Nanobody design against a RelE/ParE family toxin

The target is a type II toxin-antitoxin system RelE/ParE family toxin from Actinomycetes.

Target sequence, possibly one domain of the protein: MAPPFVLAFSVEAQQTLVDLKRPQHGKKKKKVDKALKLLQDAGPGYPGLNSHKLNGLTGPGGADLWDSYVENNTPSAWRIYWVYGDNDYIFVVEIGPHK

Starting nanobody, numbered sequentially along the chain: EVQLVESGGGVVQPGGSLRLSCAASGFTISSYNMYWYRQAAGIERELIASIPPGDFTSYVDSVKGRFTISRDNSENTMYLQMNSLRAEDTGLYYCTAGSASRWGVDPDDMDYWGQGTLVTVSS

In silico complex, binder last:
């Protein structure tokens, strides 16, 4: 299984993406779009995404939960939280500030 | 010609169940993000469930554990199984489709909408 992946989005992640279309979020939208494109086209292994499995945490269906960078690692830096789906899919669970 | 046709709505008592169907024609649902929205009178449409091509389902908190979205690609039909229905679930239920290539699609950007099927939960 190799890129490109097909991204699918939770209800919560979709709502975040819609909210980011508002003009006051333009800078964040660009960063999120760039990170999602890398996740899709290059895959989780792309160095700038800095993807990590979150030990002890699972997403829907008990799948291992991962995060990837949207921004530099600061206390409120945004991340993409995701799980591997079927062979070709990545399911984006949440997009937002680091927990 | 593309159509989404919802069916299965009706009147049911609290605690009851209904199964909604969304039959698609003119396109193949297997490559689309499929959604259920609902709308109570005088309120904006609410996204309640999604099923992308990979069948990874997601729900708003108010329906988790009670509603199940599914699809049958061979019948080109999506379903919503609604259990433990409550008065607040009353509304018009729409199925929608958005291309998998578009992220963060709001209601105004969906490719296709059905006309809706009415669900009334009352004693």
């Amino acid at each position: 299984m190799a890129p490109p992946f097909v991204l699918a989005f939770s209800v919560e992640a979709q709502q975040t993406l819609v909210d980011l279309k508002r003009p006051q979020h333009g800078k964040k939208k660009k960063k999120v779009d760039k990170a999602l494109k890398l996740l899709q086209d290059a895959g989780p292994g792309y160095p700038g995404l800095n993807s990590h499995k979150l030990n002890g945490l699972t997403g829907p269906g008990g799948a291992d939960l991962w995060d990837s960078y949207v921004e530099n690692n600061t206390p409120s830096a945004w991340r993409i939280y995701w799980v591997y789906g079927d062979n070709d899919y990545i399911f984006v669970v949440e997009i937002g500030p680091h927990k | 010609e593309v159509q989404l046709v919802e069916s299965g709505g009706g009147v049911v008592q609290p605690g009851g169940s209904l199964r909604l169907s969304c039959a698609a024609s003119g396109f193949t649902i297997s490559s689309y993000n499929m959604y259920w929205y609902r709308q109570a009178a005088g309120i904006e449409r609410e996204l309640i469930a999604s099923i992308p091509p990979g069948d990874f389902t997601s729900y708003v908190d108010s329906v988790k554990g009670r509603f199940t979205i599914s699809r049958d690609n061979s019948e080109n039909t999506m379903y919503l199984q609604m259990n433990s229905l409550r008065a607040e679930d009353t509304g018009l239920y729409y199925c929608t489709a958005g291309s998998a290539s578009r992220w963060g699609v709001d209601p105004d950007d969906m490719d296709y909408w059905g006309q809706g099927t009415l669900v009334t939960v009352s004693s």

All structures and effects on binding here are predictions, not measurements, and may be mistaken.

The first trial swaps G54Y in the binder's CDR2, and the variant is predicted to bind worse. Glycine only grazes target Y89, and with tyrosine the nanobody cannot be placed reliably on the target. A large, rigid ring may fit poorly beside Y89. The starting design remains the best design so far.

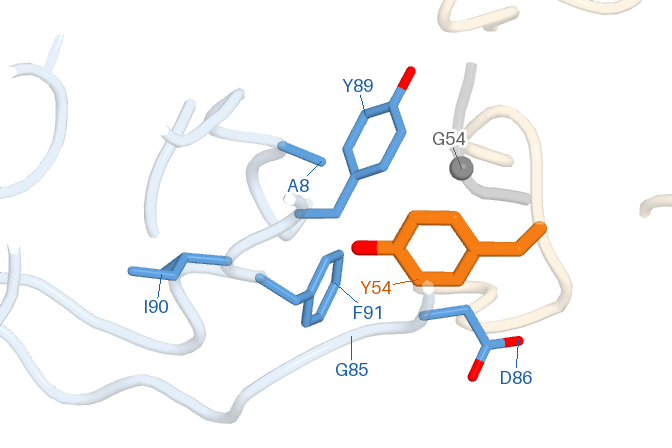
G54Y, with the old side chain in gray, the new one in orange, and target residues including D86, Y89 and F91 in blue. Only one of the repeated predictions is pictured each time, with dashes for its possible hydrogen bonds; the text follows the consensus of the predictions, so the two can differ.

Y59S, also in CDR2, is expected to make little difference and is not kept. Both side chains merely brush target V11 and E12, so the ring seems to contribute little. Elsewhere, target K21 trades a hydrogen bond with the backbone of binder G104 for a salt bridge with binder D106.

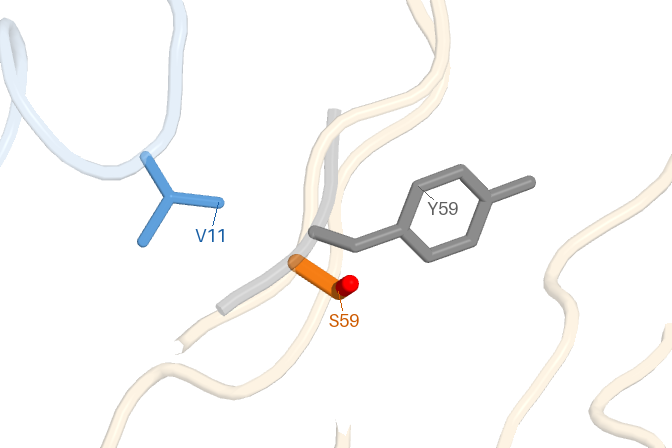
Y59S beside target V11.

In CDR3, the swap D109W is expected to hurt. The aspartate forms a salt bridge with target K21, whereas the tryptophan variant has no dependable pose. Either the lost charge or the added bulk could be responsible.

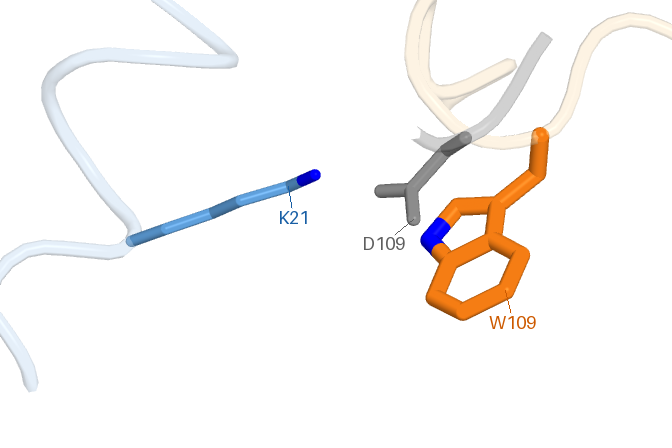
D109W beside target K21.

The next trial, W103Y in CDR3, gives a design predicted to bind worse. Tryptophan lies against target L7, F9, L17, L36, K37 and Q40, a largely hydrophobic patch where strand meets helices. The variant's placement is uncertain, but tyrosine is smaller and more polar, and probably covers this patch less well.

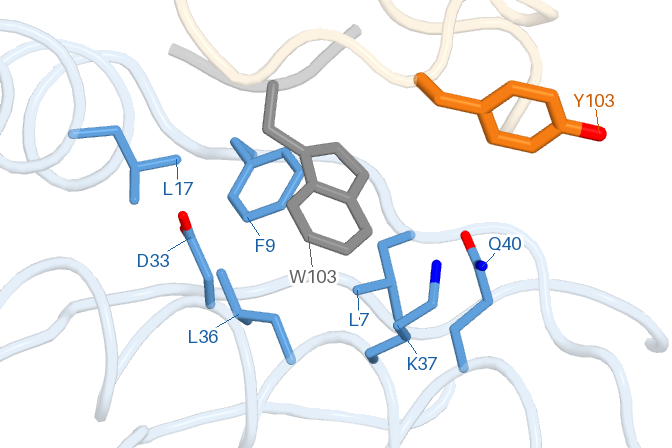
W103Y laid onto the earlier design's pose, among target residues including L7, F9, L17 and L36.

With S58I in CDR2, the nanobody is expected to be a much weaker binder. Serine nestles against target S10 and V11 and hydrogen bonds to the backbone of V11. Isoleucine has no hydroxyl for that bond, and its branched side chain may crowd the site. No convincing pose emerges.

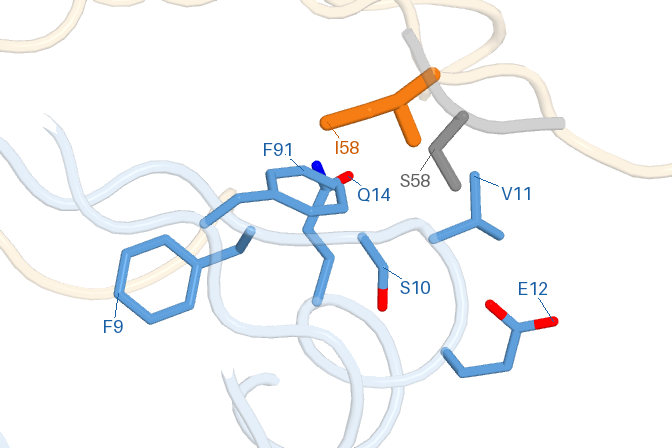
S58I near target S10, V11 and E12.

S58L, at the same position, is also predicted to bind far worse and leaves the pose unresolved. Leucine branches farther from the backbone than isoleucine, so the branch point is unlikely to be the problem. Together, these swaps suggest that the spot calls for a small hydrogen-bonding side chain.

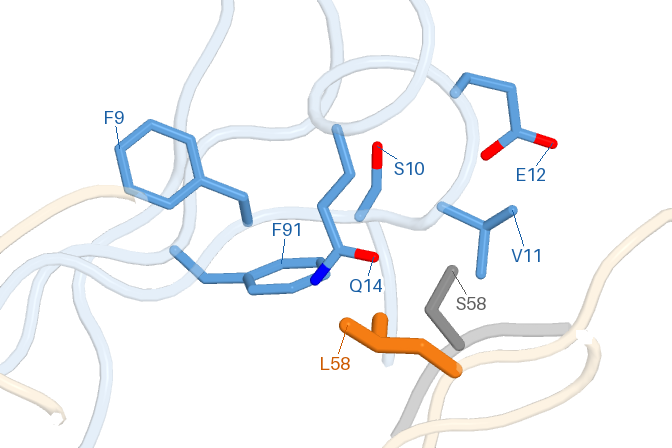
S58L near target S10, V11 and E12.

The CDR2 swap F56S is expected to hurt badly. Phenylalanine rests on target P60, V83 and F91, and without it the complex has no reliable arrangement. A short, polar serine presumably cannot reach or bury this nonpolar surface.

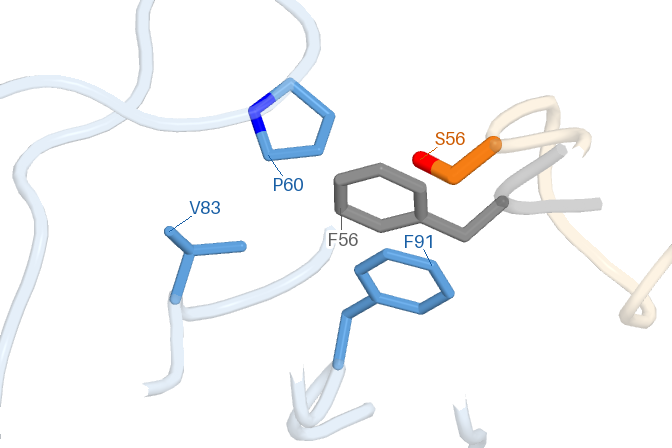
F56S with target P60, V83 and F91.

Next door, T57R leaves predicted binding about the same and is set aside. Neither residue makes lasting contact with the target. Binder W103 gains packing with target D33 and a hydrogen bond to Q40, and binder V105 meets target Q14. Meanwhile, hydrogen bonds from binder Y35 to target Q14 and from binder G104 to target K21 disappear, perhaps offsetting those gains.

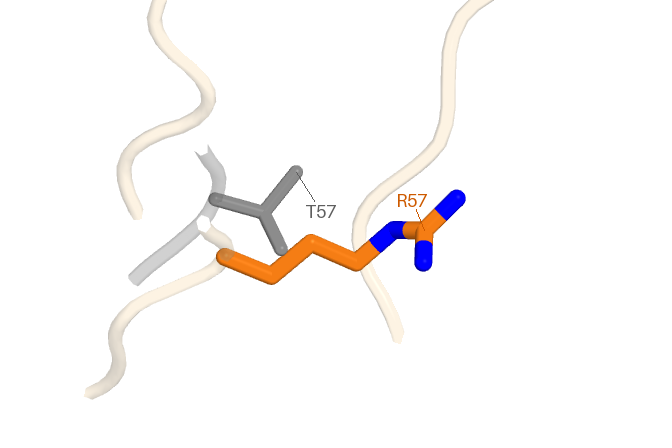
T57R, with no target residue close enough to draw.

The P53W variant, altered in CDR2, is predicted to bind worse. Proline sits against target Y89, while tryptophan yields no trustworthy pose. The compact proline ring may both shape the loop and fit a space too tight for tryptophan.

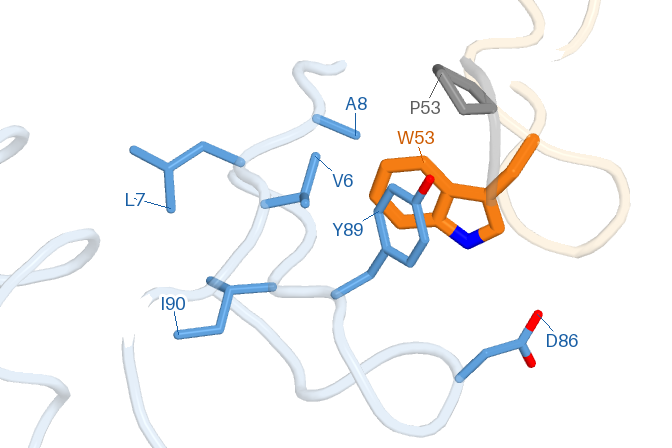
P53W laid onto the earlier design's pose, near target A8, D86 and Y89.

Back at position 54, G54E is predicted to bind better. Where glycine only grazes target Y89, glutamate lies against target D86 and Y89 and hydrogen bonds to N87. Its reach and polar tip apparently outweigh the nearby negative charge of D86. Binder D106 also gains a salt bridge with target K21, while binder Y35 loses its packing with target Q14. The G54E variant becomes the best design so far, and the following swaps build on it.

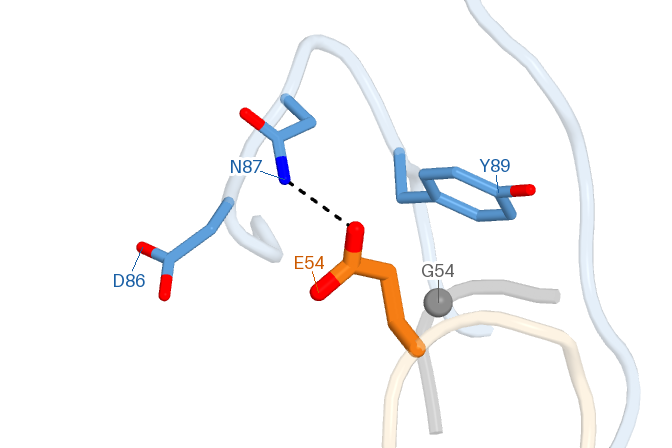
G54E with target D86, N87 and Y89.

S101R, in CDR3, is expected to produce a far weaker binder. Serine has no stable target contact, and the arginine variant cannot be positioned with confidence, so the contacts offer no explanation. A long, charged side chain might disturb the loop carrying binder W103.

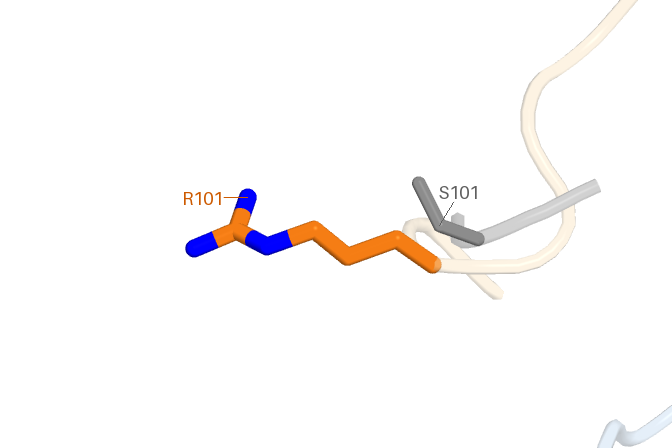
S101R, with no target residue near enough to show.

In CDR1, S31T is predicted to bind about as well as the best design so far and is not carried forward. Neither serine nor threonine engages the target steadily. Binder P52 gains contact with target F91, with no evident benefit.

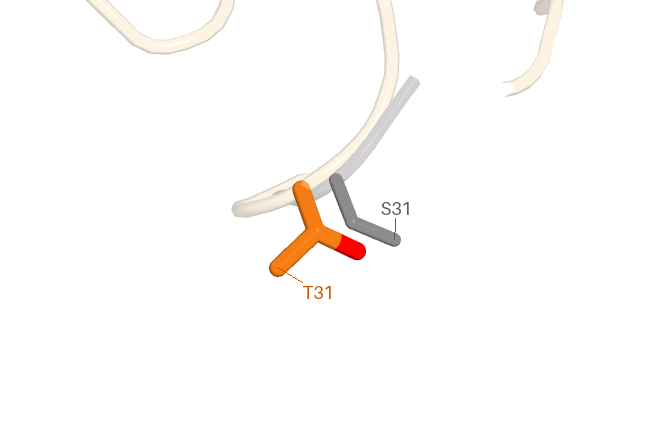
S31T, with no target residue within drawing range.

The CDR2 swap D55G is expected to hurt greatly. Neither aspartate nor glycine holds a target contact here, but the neighboring binder F56 loses its packing against target G85. One possible reading is that aspartate supports the loop's shape and flexible glycine loosens it.

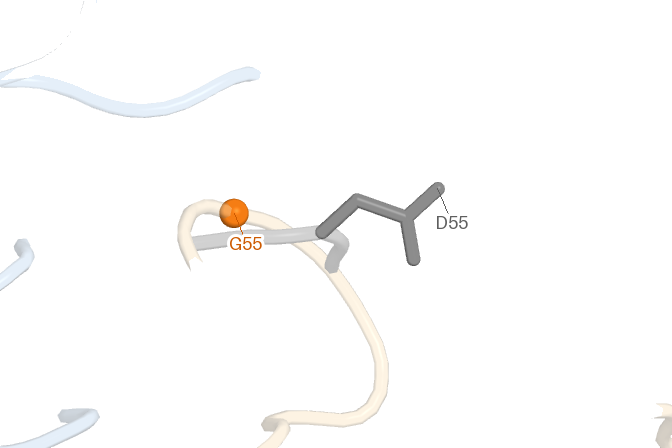
D55G, with no target residue close enough to draw.

With G104W in CDR3, the design is predicted to bind much worse. Glycine's backbone hydrogen bond to target K21 gives way to tryptophan packing against target L17. Binder V105 loses its backbone hydrogen bond to target Q14, although binder Y35 regains contact there, and the hydrogen bond from binder E54 moves from target N87 to the backbone of D86. The added hydrophobic contact seems a poor exchange for a close fit of the loop backbone.

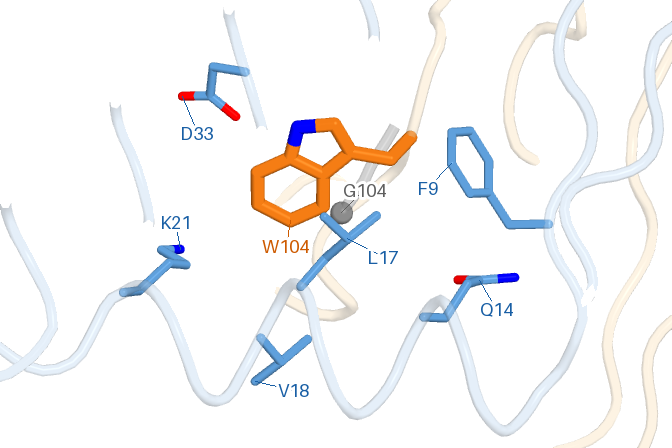
G104W among target residues including Q14, L17, V18 and K21.

G98A, also in CDR3, is expected to help greatly. Neither glycine nor alanine touches the target consistently. Binder S58 gains packing with target V11, while binder D106 loses contact with target V18 and binder D109 loses its salt bridge with target K21. These shifts do not explain so large a gain, though alanine may steady the base of the loop by restricting backbone motion. G98A joins G54E in the best design so far.

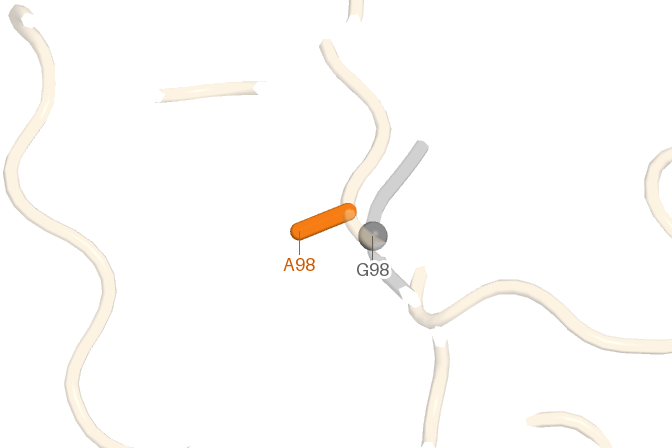
G98A, with no target residue near enough to show.

Farther along CDR3, V105L is expected to be roughly neutral, and valine stays. Both residues hydrogen bond to target Q14 through their backbone, which may be why this modest side-chain change matters little. Other contacts are reshuffled: among them, binder W103 gains packing with target L17 and a hydrogen bond to D33, while binder G104 loses a backbone hydrogen bond to target Q14.

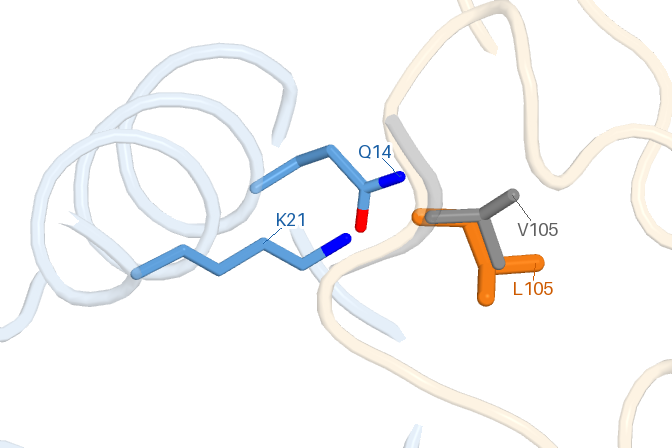
V105L with target Q14 and K21.

E54G restores the original CDR2 glycine and is predicted to bind worse. In the best design so far, glutamate hydrogen bonds to target N87 and rests against N87 and Y89. Glycine only skims target Y89 and F91, and the salt bridge between binder D106 and target K21 is lost. Glutamate thus appears to remain useful with A98 in place.

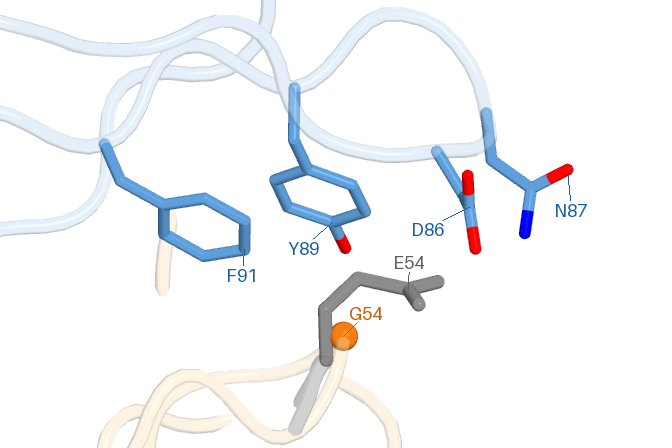
E54G with target D86, N87, Y89 and F91.

The E54L variant is expected to be a weaker binder than the best design so far. Leucine keeps the packing against target Y89 but gives up the contact and hydrogen bond with N87, while binder F56 gains contact with target V83. This suggests that glutamate's polar end supplies something that packing alone does not, and E54 stays.

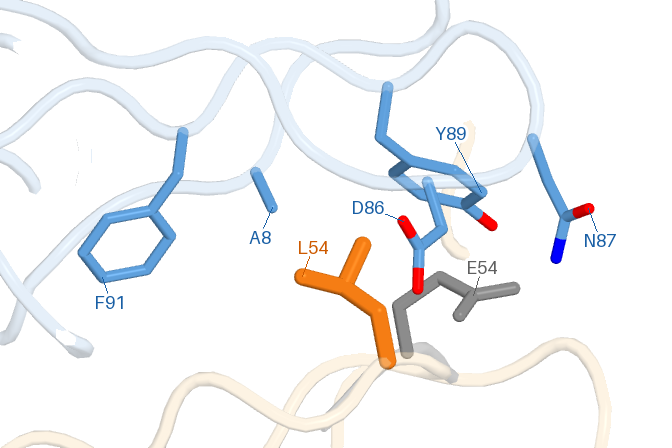
E54L near target D86, N87, Y89 and F91.

The best design overall carries G54E and G98A and is predicted to bind far better than the starting nanobody, with a confidently modelled interface.

Final sequence: EVQLVESGGGVVQPGGSLRLSCAASGFTISSYNMYWYRQAAGIERELIASIPPEDFTSYVDSVKGRFTISRDNSENTMYLQMNSLRAEDTGLYYCTAASASRWGVDPDDMDYWGQGTLVTVSS

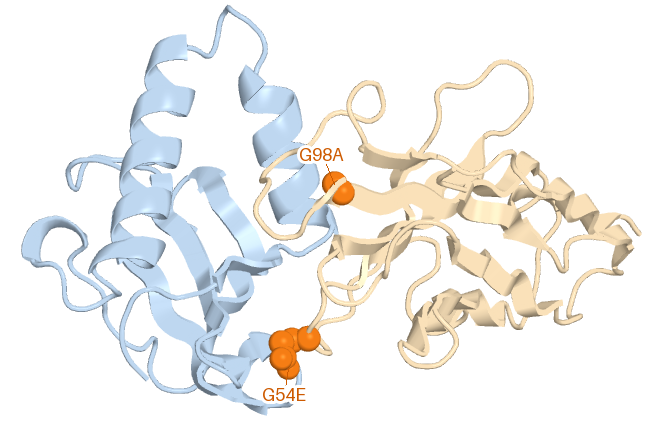
The whole final complex, with the target in pale blue, the binder in pale orange, and the side chains from G54E and G98A as orange spheres.

Against this target, the predictions favor large aromatic side chains on the nonpolar surfaces: binder W103 on the patch around target L7, F9 and L36, and binder F56 on target F91. In CDR2, they also favor a small serine at 58 to bond with the backbone of target V11, and a glutamate at 54 that reaches target N87 while lying against Y89. Binder Y35, L47 and P52 add packing around target Q14, V11 and A8.

In CDR3, the backbone of G104 and V105 bonds to target Q14, and G104 also bonds to target K21. Glycine is preferred over tryptophan at 104, while 105 accepts valine or leucine. An aspartate pairs with target K21, D109 at the start and D106 in the final design, so the original salt bridge appears dispensable. Residues without steady target contacts matter too, with A98, D55 and S101 favored, perhaps for their effect on loop shape.

The predictions argue against bulky replacements at binder positions 53, 58, 101, 104 and 109, smaller side chains at 56 and 103, glycine at 55 or 98, and glycine, leucine or tyrosine at 54.